A binder for this site must solve a mixed chemical problem: covering small and nonpolar side chains on and beside a helix while satisfying the charged groups around them. The target is an XRE family transcriptional regulator from Betaproteobacteria, and the design is an 89-residue minibinder that meets it with strands and loops. All structures and effects described here are predictions from a model, and none has been checked by experiment.

Target sequence: MSPFSHSLHSLRVRHGLRQVELAKLIGYEQSYISALEVGLKGPPTDEFLERVSAAMALTDAEKDGLRTAALASQRKLVIEPDAPPDIYWLLSDLRDEVEHLTPLQVRMIRDVLALRGTMHESREPVRRLKRRTSMEAPM

Starting binder sequence: QDITITRHGPDEFFFRLRLGGYRFFFTYFDDHDDPLNRKRLIVFVVDDSVDEDADVTPSNARRLTYTVDTSDAAEVAAIGREIARRIAA

In silico complex, binder last:
Amino acid sequence: MSPFSHSLHSLRVRHGLRQVELAKLIGYEQSYISALEVGLKGPPTDEFLERVSAAMALTDAEKDGLRTAALASQRKLVIEPDAPPDIYWLLSDLRDEVEHLTPLQVRMIRDVLALRGTMHESREPVRRLKRRTSMEAPM
Amino acid sequence: QDITITRHGPDEFFFRLRLGGYRFFFTYFDDHDDPLNRKRLIVFVVDDSVDEDADVTPSNARRLTYTVDTSDAAEVAAIGREIARRIAA
């Protein structure tokens, strides 16, 4: 289930709306909403997002959460052709392993990506290739 | 049964029909997240005994996904009618 599917369902239920009631408010069909909530249909159009946000009178925080969930629900990752070769190899490895990743592996990968933000705050200029360094992590 | 097409944008539309004790709900869309950009027809099959106002969920509806070769609404509706006939048979 995508982040968007979960967020849409949760918002609808929290607002006390049945699928048919939300559908009527935004000018869509009940089964269209069901397809989105179960993940049979991919991320929504911008028009759908605007209509849902208006119909439910979503707060700015709720709108931002729903848009973030929609972006995170995209199944394609497109890189620029001039990306470094190591990025190509990373995506190749990920493509081969994505259906076999354990919840622990996913959590570890996401934690490594979050460390980049922390390490980047050091703001050291990169003037040459650095050797791989060990990251300090509890085992 | 006459089929009314409701559009939700240039690349998606909806229609429904009732046949053989079932209600059929069809959603056509271009699947831009699919690597092959295939055209999808999602079908929900709901027994007529289910309340028309009830949420359509995995527990009360059969869900089918087809790939179609056309974006023409009349042609997709004809495909949907044939799918409904086969399921209701």

Each variant is made from, and compared with, the working design, meaning the best one so far.

## Variant 1: R63I

Problem: What does R63I do on the binder's fifth strand?

Solution: It is expected to help, and it enters the working design. Isoleucine rests against target L40, as arginine does, and a nonpolar side chain plausibly suits that leucine better. Elsewhere, binder R16 gains a salt bridge to target E29, while some packing on target K41 and S34 is lost, so the benefit may not be purely local.

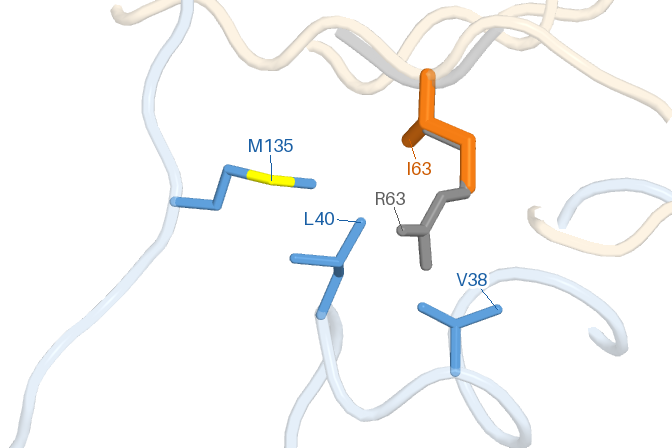
R63I near target V38, L40 and M135, with the old binder laid onto the new pose, the old side chain gray, the new one orange and target residues blue. Each close-up shows one of several predicted models, with close polar atoms joined by dashes; some don't hold up in repeat predictions, and the text doesn't count them.

## Variant 2: I42V

Problem: Does I42V, on the fourth strand, change anything?

Solution: Predicted binding is about the same, and I42 stays. Valine is a carbon smaller but still lies against target L40, which suggests that this contact tolerates a little trimming.

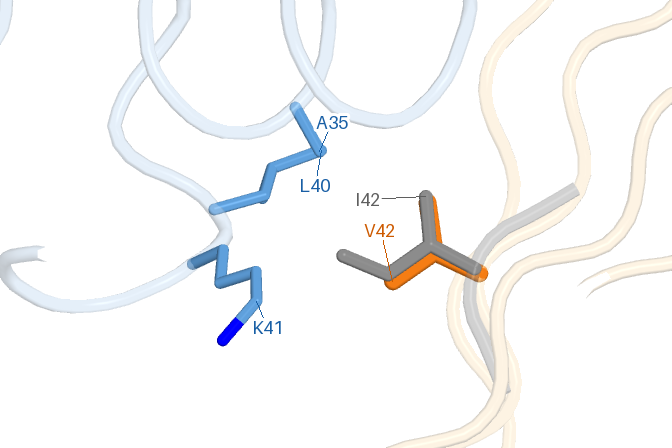
I42V beside target A35, L40 and K41.

## Variant 3: H8W

Problem: How does H8W fare on the first strand?

Solution: It is expected neither to help nor to hurt, so H8 remains. Tryptophan keeps histidine's hydrogen bond to the backbone of target G27 and its contact with Y28, and extends to target E29 and Y32. The wider coverage brings no evident advantage.

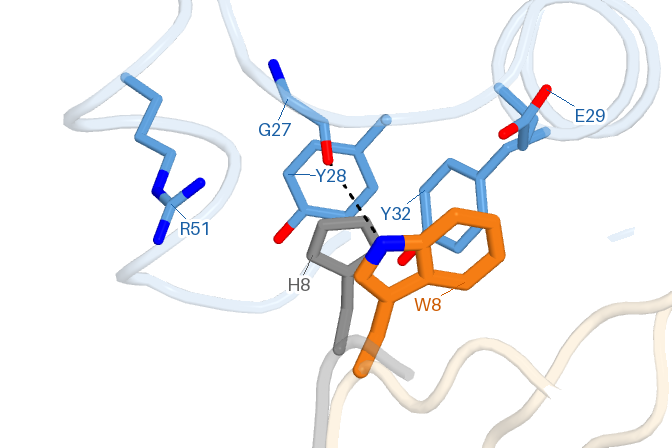
H8W among target G27, Y28, E29 and Y32.

## Variant 4: R38L/Y66F

Problem: What follows from R38L/Y66F, in a loop and the fifth strand?

Solution: The variant is about as likely to bind, by the model, and is set aside. Neither arginine nor leucine at binder position 38 steadily touches the target. At position 66, phenylalanine loses tyrosine's contact with target M139.

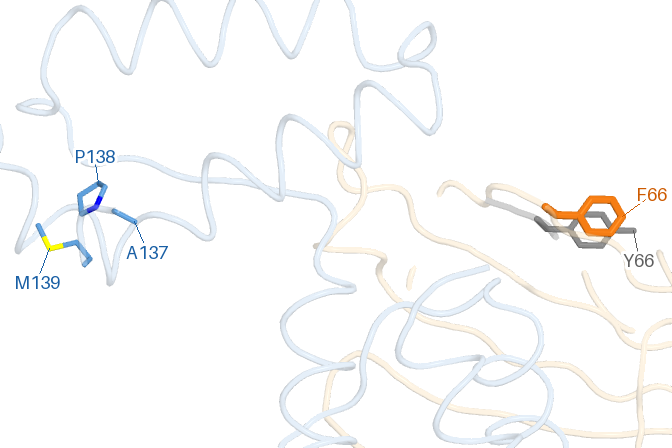
Y66F near target A137, P138 and M139.

## Variant 5: T65K/Y66W

Problem: How do the neighbouring fifth-strand edits T65K/Y66W compare?

Solution: Predicted binding hardly moves, and neither is kept. Binder T65 only grazes target L40, E136 and A137, while Y66 leans on target M139. Neither replacement holds a steady contact, so these interactions seem to contribute little.

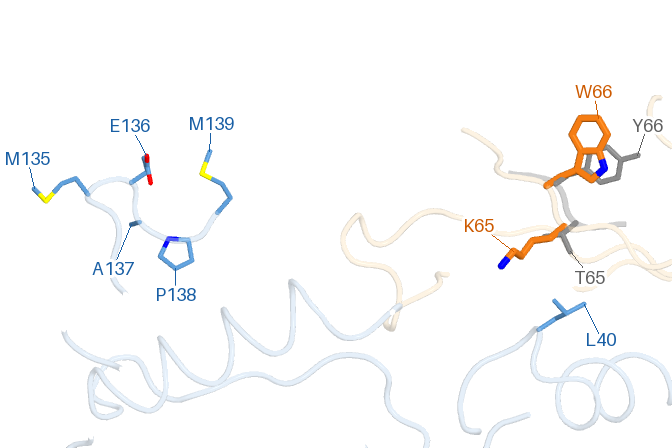
T65K/Y66W with target L40 and the stretch from M135 to M139.

## Variant 6: Y66F

Problem: What does Y66F do alone?

Solution: By the model, binding is about as likely as before, and Y66 stays. Removing the hydroxyl again releases target M139. That residue ends the target chain and may be too mobile to make a useful anchor.

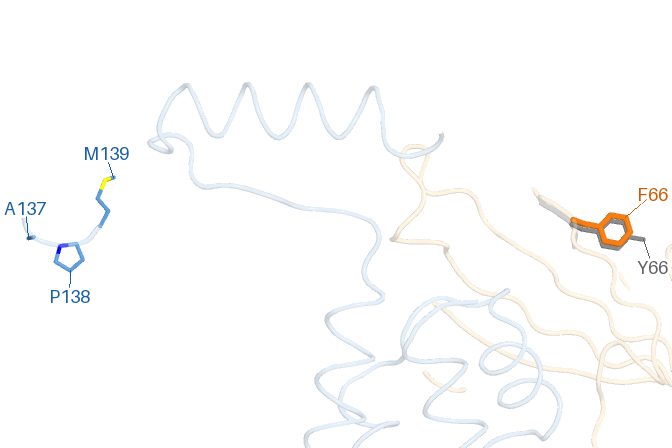
The single edit Y66F near target A137, P138 and M139.

## Variant 7: F14I/F26Y

Problem: What happens with F14I/F26Y, on the second and third strands?

Solution: Predicted binding stays level, and the pair is not adopted. Isoleucine loses phenylalanine's contact with target E29, while the backbone of binder Y26 gains a hydrogen bond to target S31. The pose shifts, separating binder H8 from target Y28 and binder E12 from target Y32. Gains and losses may cancel.

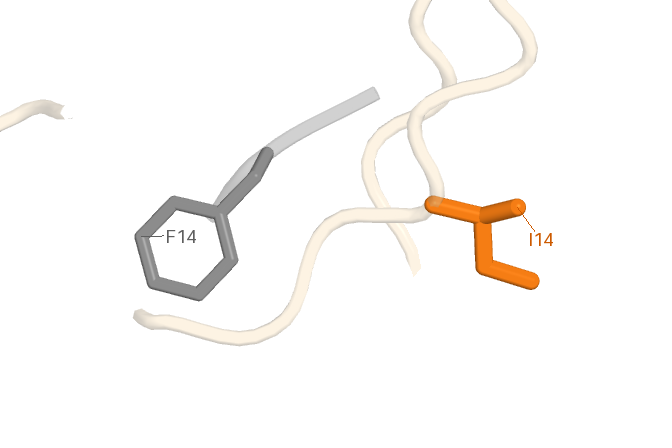
F14I, with the old binder laid onto the new pose and no target residue close enough to draw.

## Variant 8: I42R

Problem: What is the effect of I42R on the fourth strand?

Solution: It is expected to hurt greatly, so I42 is retained. Arginine still contacts target L40 and adds a hydrogen bond to its backbone. However, binder E12 loses its hydrogen bond to target Y32, and binder F29 leaves target K41. A long, positive side chain probably fits poorly beside a leucine and a lysine.

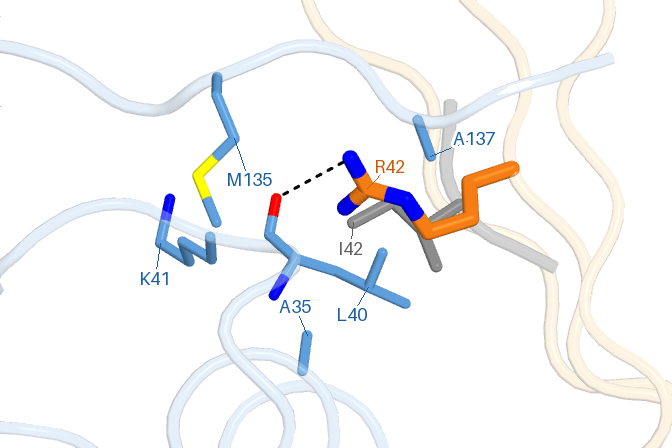
I42R near target A35, L40 and K41.

## Variant 9: E52D/T65E

Problem: Does E52D/T65E, in a loop and the fifth strand, make a difference?

Solution: No real change in binding is predicted, and the working design stands. Binder residue 52 merely brushes target Q30 in either form, with aspartate also skimming V20. Binder E65 settles against target L40 more firmly than threonine does, without apparent benefit.

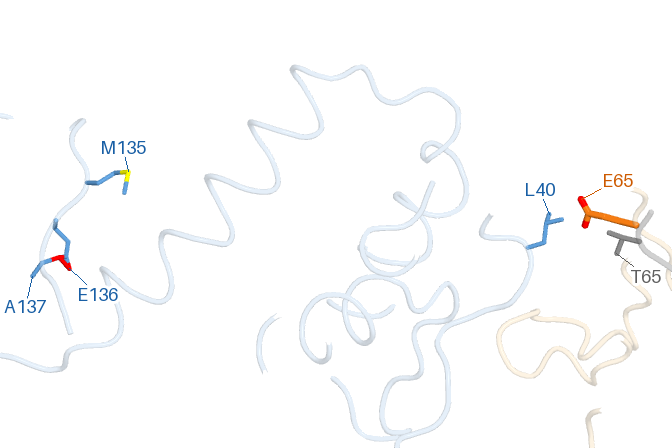
T65E beside target L40, M135, E136 and A137.

## Variant 10: T6E

Problem: How does the first strand respond to T6E?

Solution: Predicted binding is essentially unchanged, and T6 stays. Threonine scarcely reaches target E29, whereas glutamate puts a like charge close to it. Repulsion might be expected, and the contacts do not explain why no penalty appears.

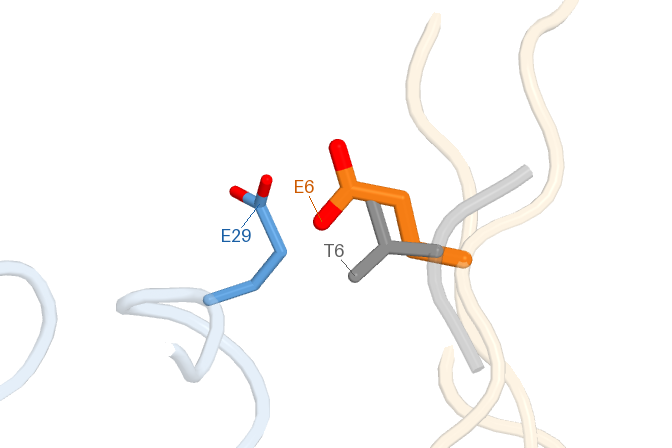
T6E next to target E29.

## Variant 11: F14S

Problem: What comes of F14S on the second strand?

Solution: Predicted binding is stronger, and the edit joins R63I in the working design. Serine keeps the contact with target E29, which binder T6 now also meets. The backbone of binder F26 gains a hydrogen bond to target S31, and binder T27 bonds to the backbone of target Y32. A small polar residue may let the sheet seat better than a bulky nonpolar one does.

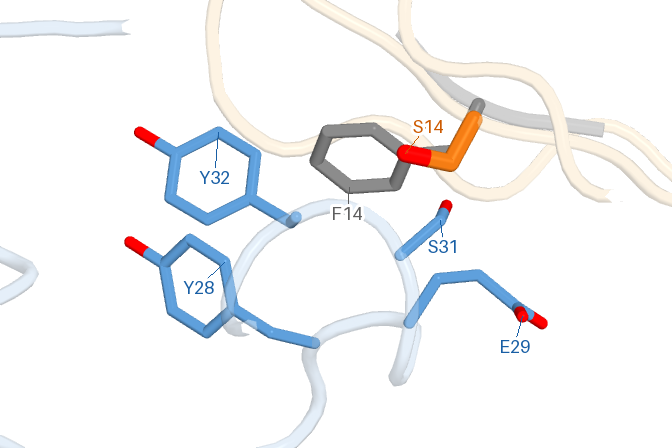
F14S with target Y28, E29, S31 and Y32.

## Variant 12: F44I

Problem: How does F44I, on the fourth strand, affect the design?

Solution: The variant is far less likely to bind, by the model, and is dropped. Phenylalanine spans target S31, S34 and A35, but isoleucine reaches only S31. Binder F26 and T27 also lose their hydrogen bonds to that serine. The broad ring appears to cover these small helix residues in a way a shorter, branched side chain cannot.

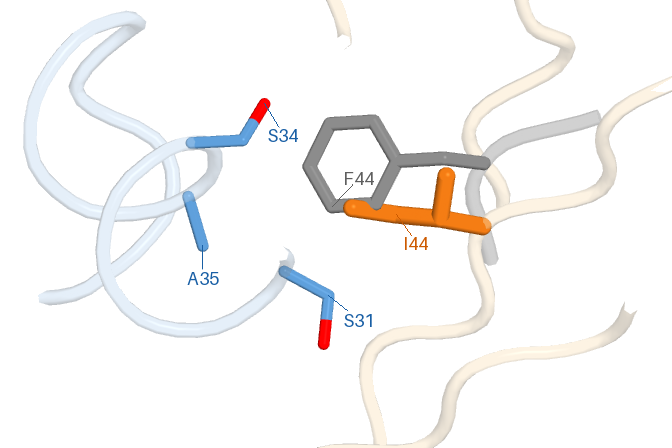
F44I facing target S31, S34 and A35.

## Variant 13: D33E

Problem: What does the loop edit D33E bring?

Solution: It is expected to make little difference and is not carried forward. Aspartate touches target P43, forms a salt bridge with R75 and bonds to the backbone of R75 and K76; the longer glutamate only grazes K76. Neighbouring binder residues lose contacts too, though D34 gains a salt bridge to target R75. That may partly compensate, but the contacts do not fully explain the tolerance.

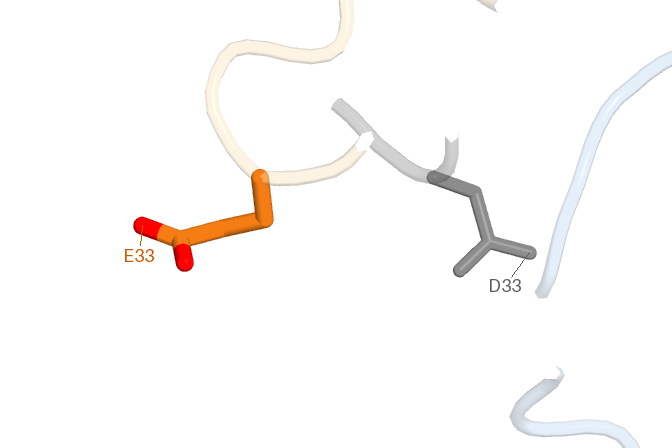
D33E, with the old binder laid onto the new pose and no target residue within drawing range.

## Variant 14: E12R/D55S

Problem: Where does E12R/D55S, in the second strand and a loop, leave the design?

Solution: Predicted binding is much weaker, and both edits are discarded. In the working design, binder E12 hydrogen-bonds to target Y32 and pairs with K41, while binder D55 pairs with target R12 and bonds to the backbone of Q19. The model cannot place the variant reliably, so its contacts are unknown. Lost charge pairing is a likely cause, but neither edit can be singled out.

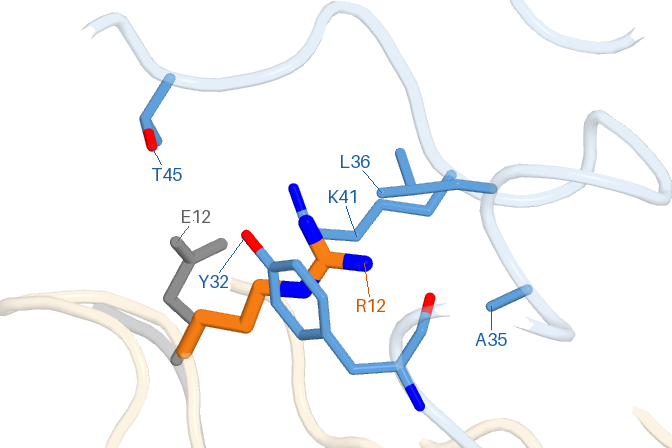
E12R, with the variant laid onto the earlier design's pose, near target Y32, A35, L36, K41 and T45.

## Variant 15: F44T

Problem: What about F44T on the fourth strand?

Solution: This edit is expected to hurt, so F44 stays. Threonine hardly reaches target S31 and gives up the ring's contacts with S34 and A35. The backbone hydrogen bond from binder F26 also disappears. As with isoleucine, the side chain seems too small to cover the helix.

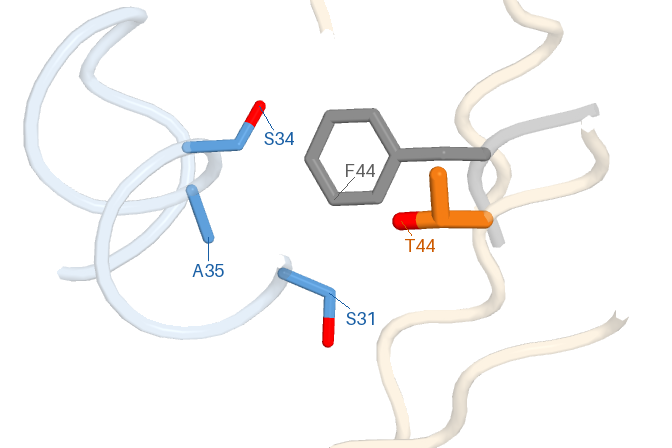
F44T facing target S31, S34 and A35.

## Variant 16: R16H/A54T

Problem: How does R16H/A54T, in the second strand and a loop, turn out?

Solution: The model makes binding less likely, and the pair is left out. Histidine only brushes target E29, losing arginine's salt bridge, while binder residue 54 keeps its backbone hydrogen bond to target Q30. Bonds from the binder's backbone to target S31 and K76 are also lost, at F26 and D34. The salt bridge is a plausible cause, although neither edit is tested alone.

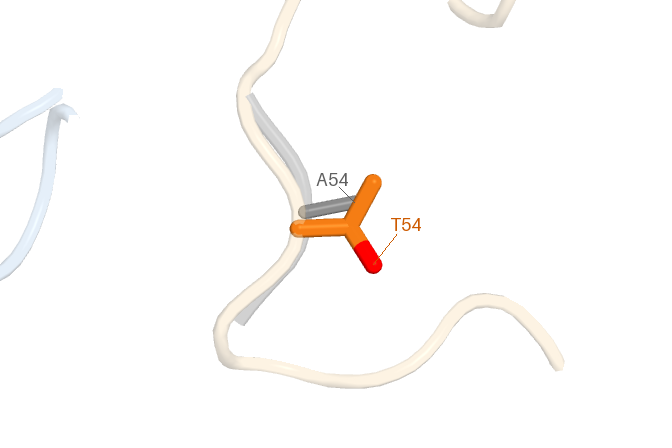
A54T, with no target residue near enough to be shown.

## Variant 17: D53Y

Problem: Does the loop edit D53Y matter?

Solution: Predicted binding is much the same, and D53 remains. Aspartate lies against target R18 and V20 and forms a salt bridge with R18, whereas tyrosine makes only glancing contact with them. The bridge may be worth little, as is common for charge pairs exposed to water.

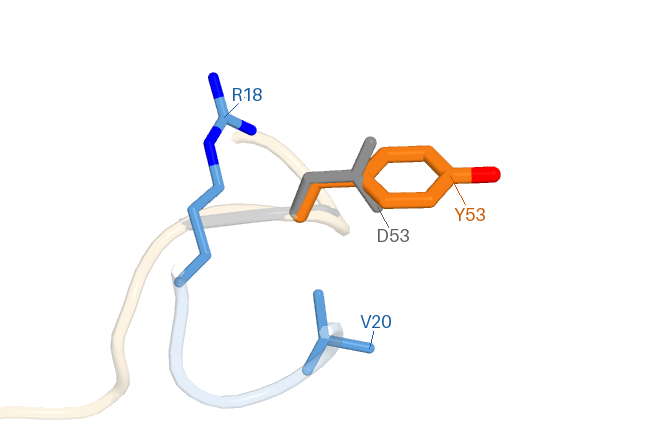
D53Y beside target R18 and V20.

## Variant 18: F25L/D33Q

Problem: What results from F25L/D33Q, in the third strand and a loop?

Solution: Together the edits are expected to help, and both enter the working design. Leucine, like phenylalanine, only skims target Q30 and S31. Glutamine gives up the salt bridge with target R75 but keeps the packing on P43 and R75 and the bonds to the backbone of R75 and K76, and it also reaches Q74. Binder T27 trades its hydrogen bonds and its contact with target Y32 for packing on S31. The gain cannot be assigned to either edit alone.

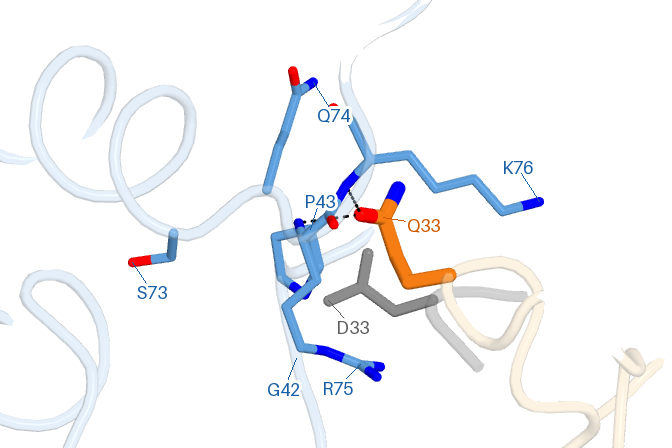
D33Q among target P43, Q74, R75 and K76.

## Variant 19: I42M/V56Y

Problem: How does I42M/V56Y, in the fourth strand and a loop, compare?

Solution: Predicted binding is weaker, and neither edit is kept. Methionine retains target L40 and adds A35. Tyrosine preserves valine's backbone hydrogen bonds to target Q19 and S34 and its contact with Q30, and adds S31. Yet binder T6 and H8 lose hold of target E29, so one or both replacements may nudge the first strand away.

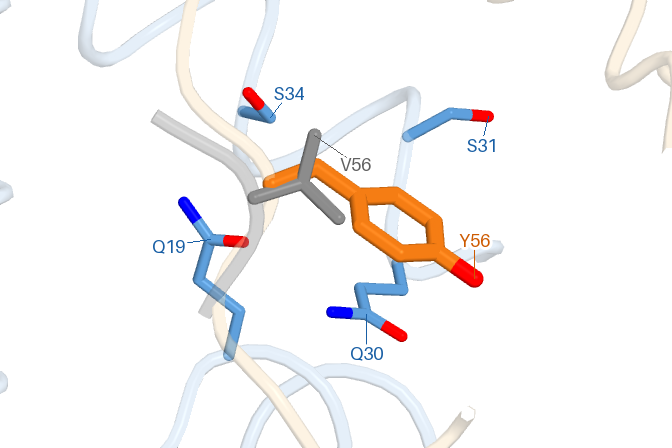
V56Y near target Q19, Q30, S31 and S34.

## The resulting design

The best design overall carries F14S/F25L/D33Q/R63I. Its predicted binding is far stronger than that of the start, and its interface is modelled with confidence.

Final binder sequence: QDITITRHGPDEFSFRLRLGGYRFLFTYFDDHQDPLNRKRLIVFVVDDSVDEDADVTPSNARILTYTVDTSDAAEVAAIGREIARRIAA

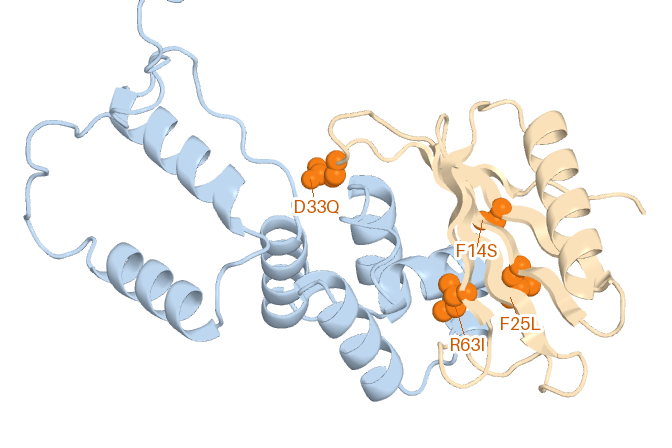
The whole final complex, with the target pale blue, the binder pale orange and side chains that differ from the start as orange spheres.

## What this target wants

The predictions favor a nonpolar centre, with phenylalanine at binder position 44 across target S31, S34 and A35, and isoleucine or valine at position 42 against target L40. They also prefer isoleucine to arginine at binder position 63, and a small serine at position 14, beside target E29.

Around that centre, they favor keeping binder E12 opposite target Y32 and K41, binder D55 opposite target R12, and binder R16 opposite target E29, although this evidence comes from paired edits. Glutamine at binder position 33, bonding to the backbone of target R75 and K76, is favored together with leucine at binder position 25.

The model argues against shrinking binder residue 44, placing arginine at 42, or combining methionine at 42 with tyrosine at 56. The edits tried at binder positions 6, 8, 38, 52, 53, 65 and 66 leave predicted binding about level, so an added contact alone is little reason to expect a better binder.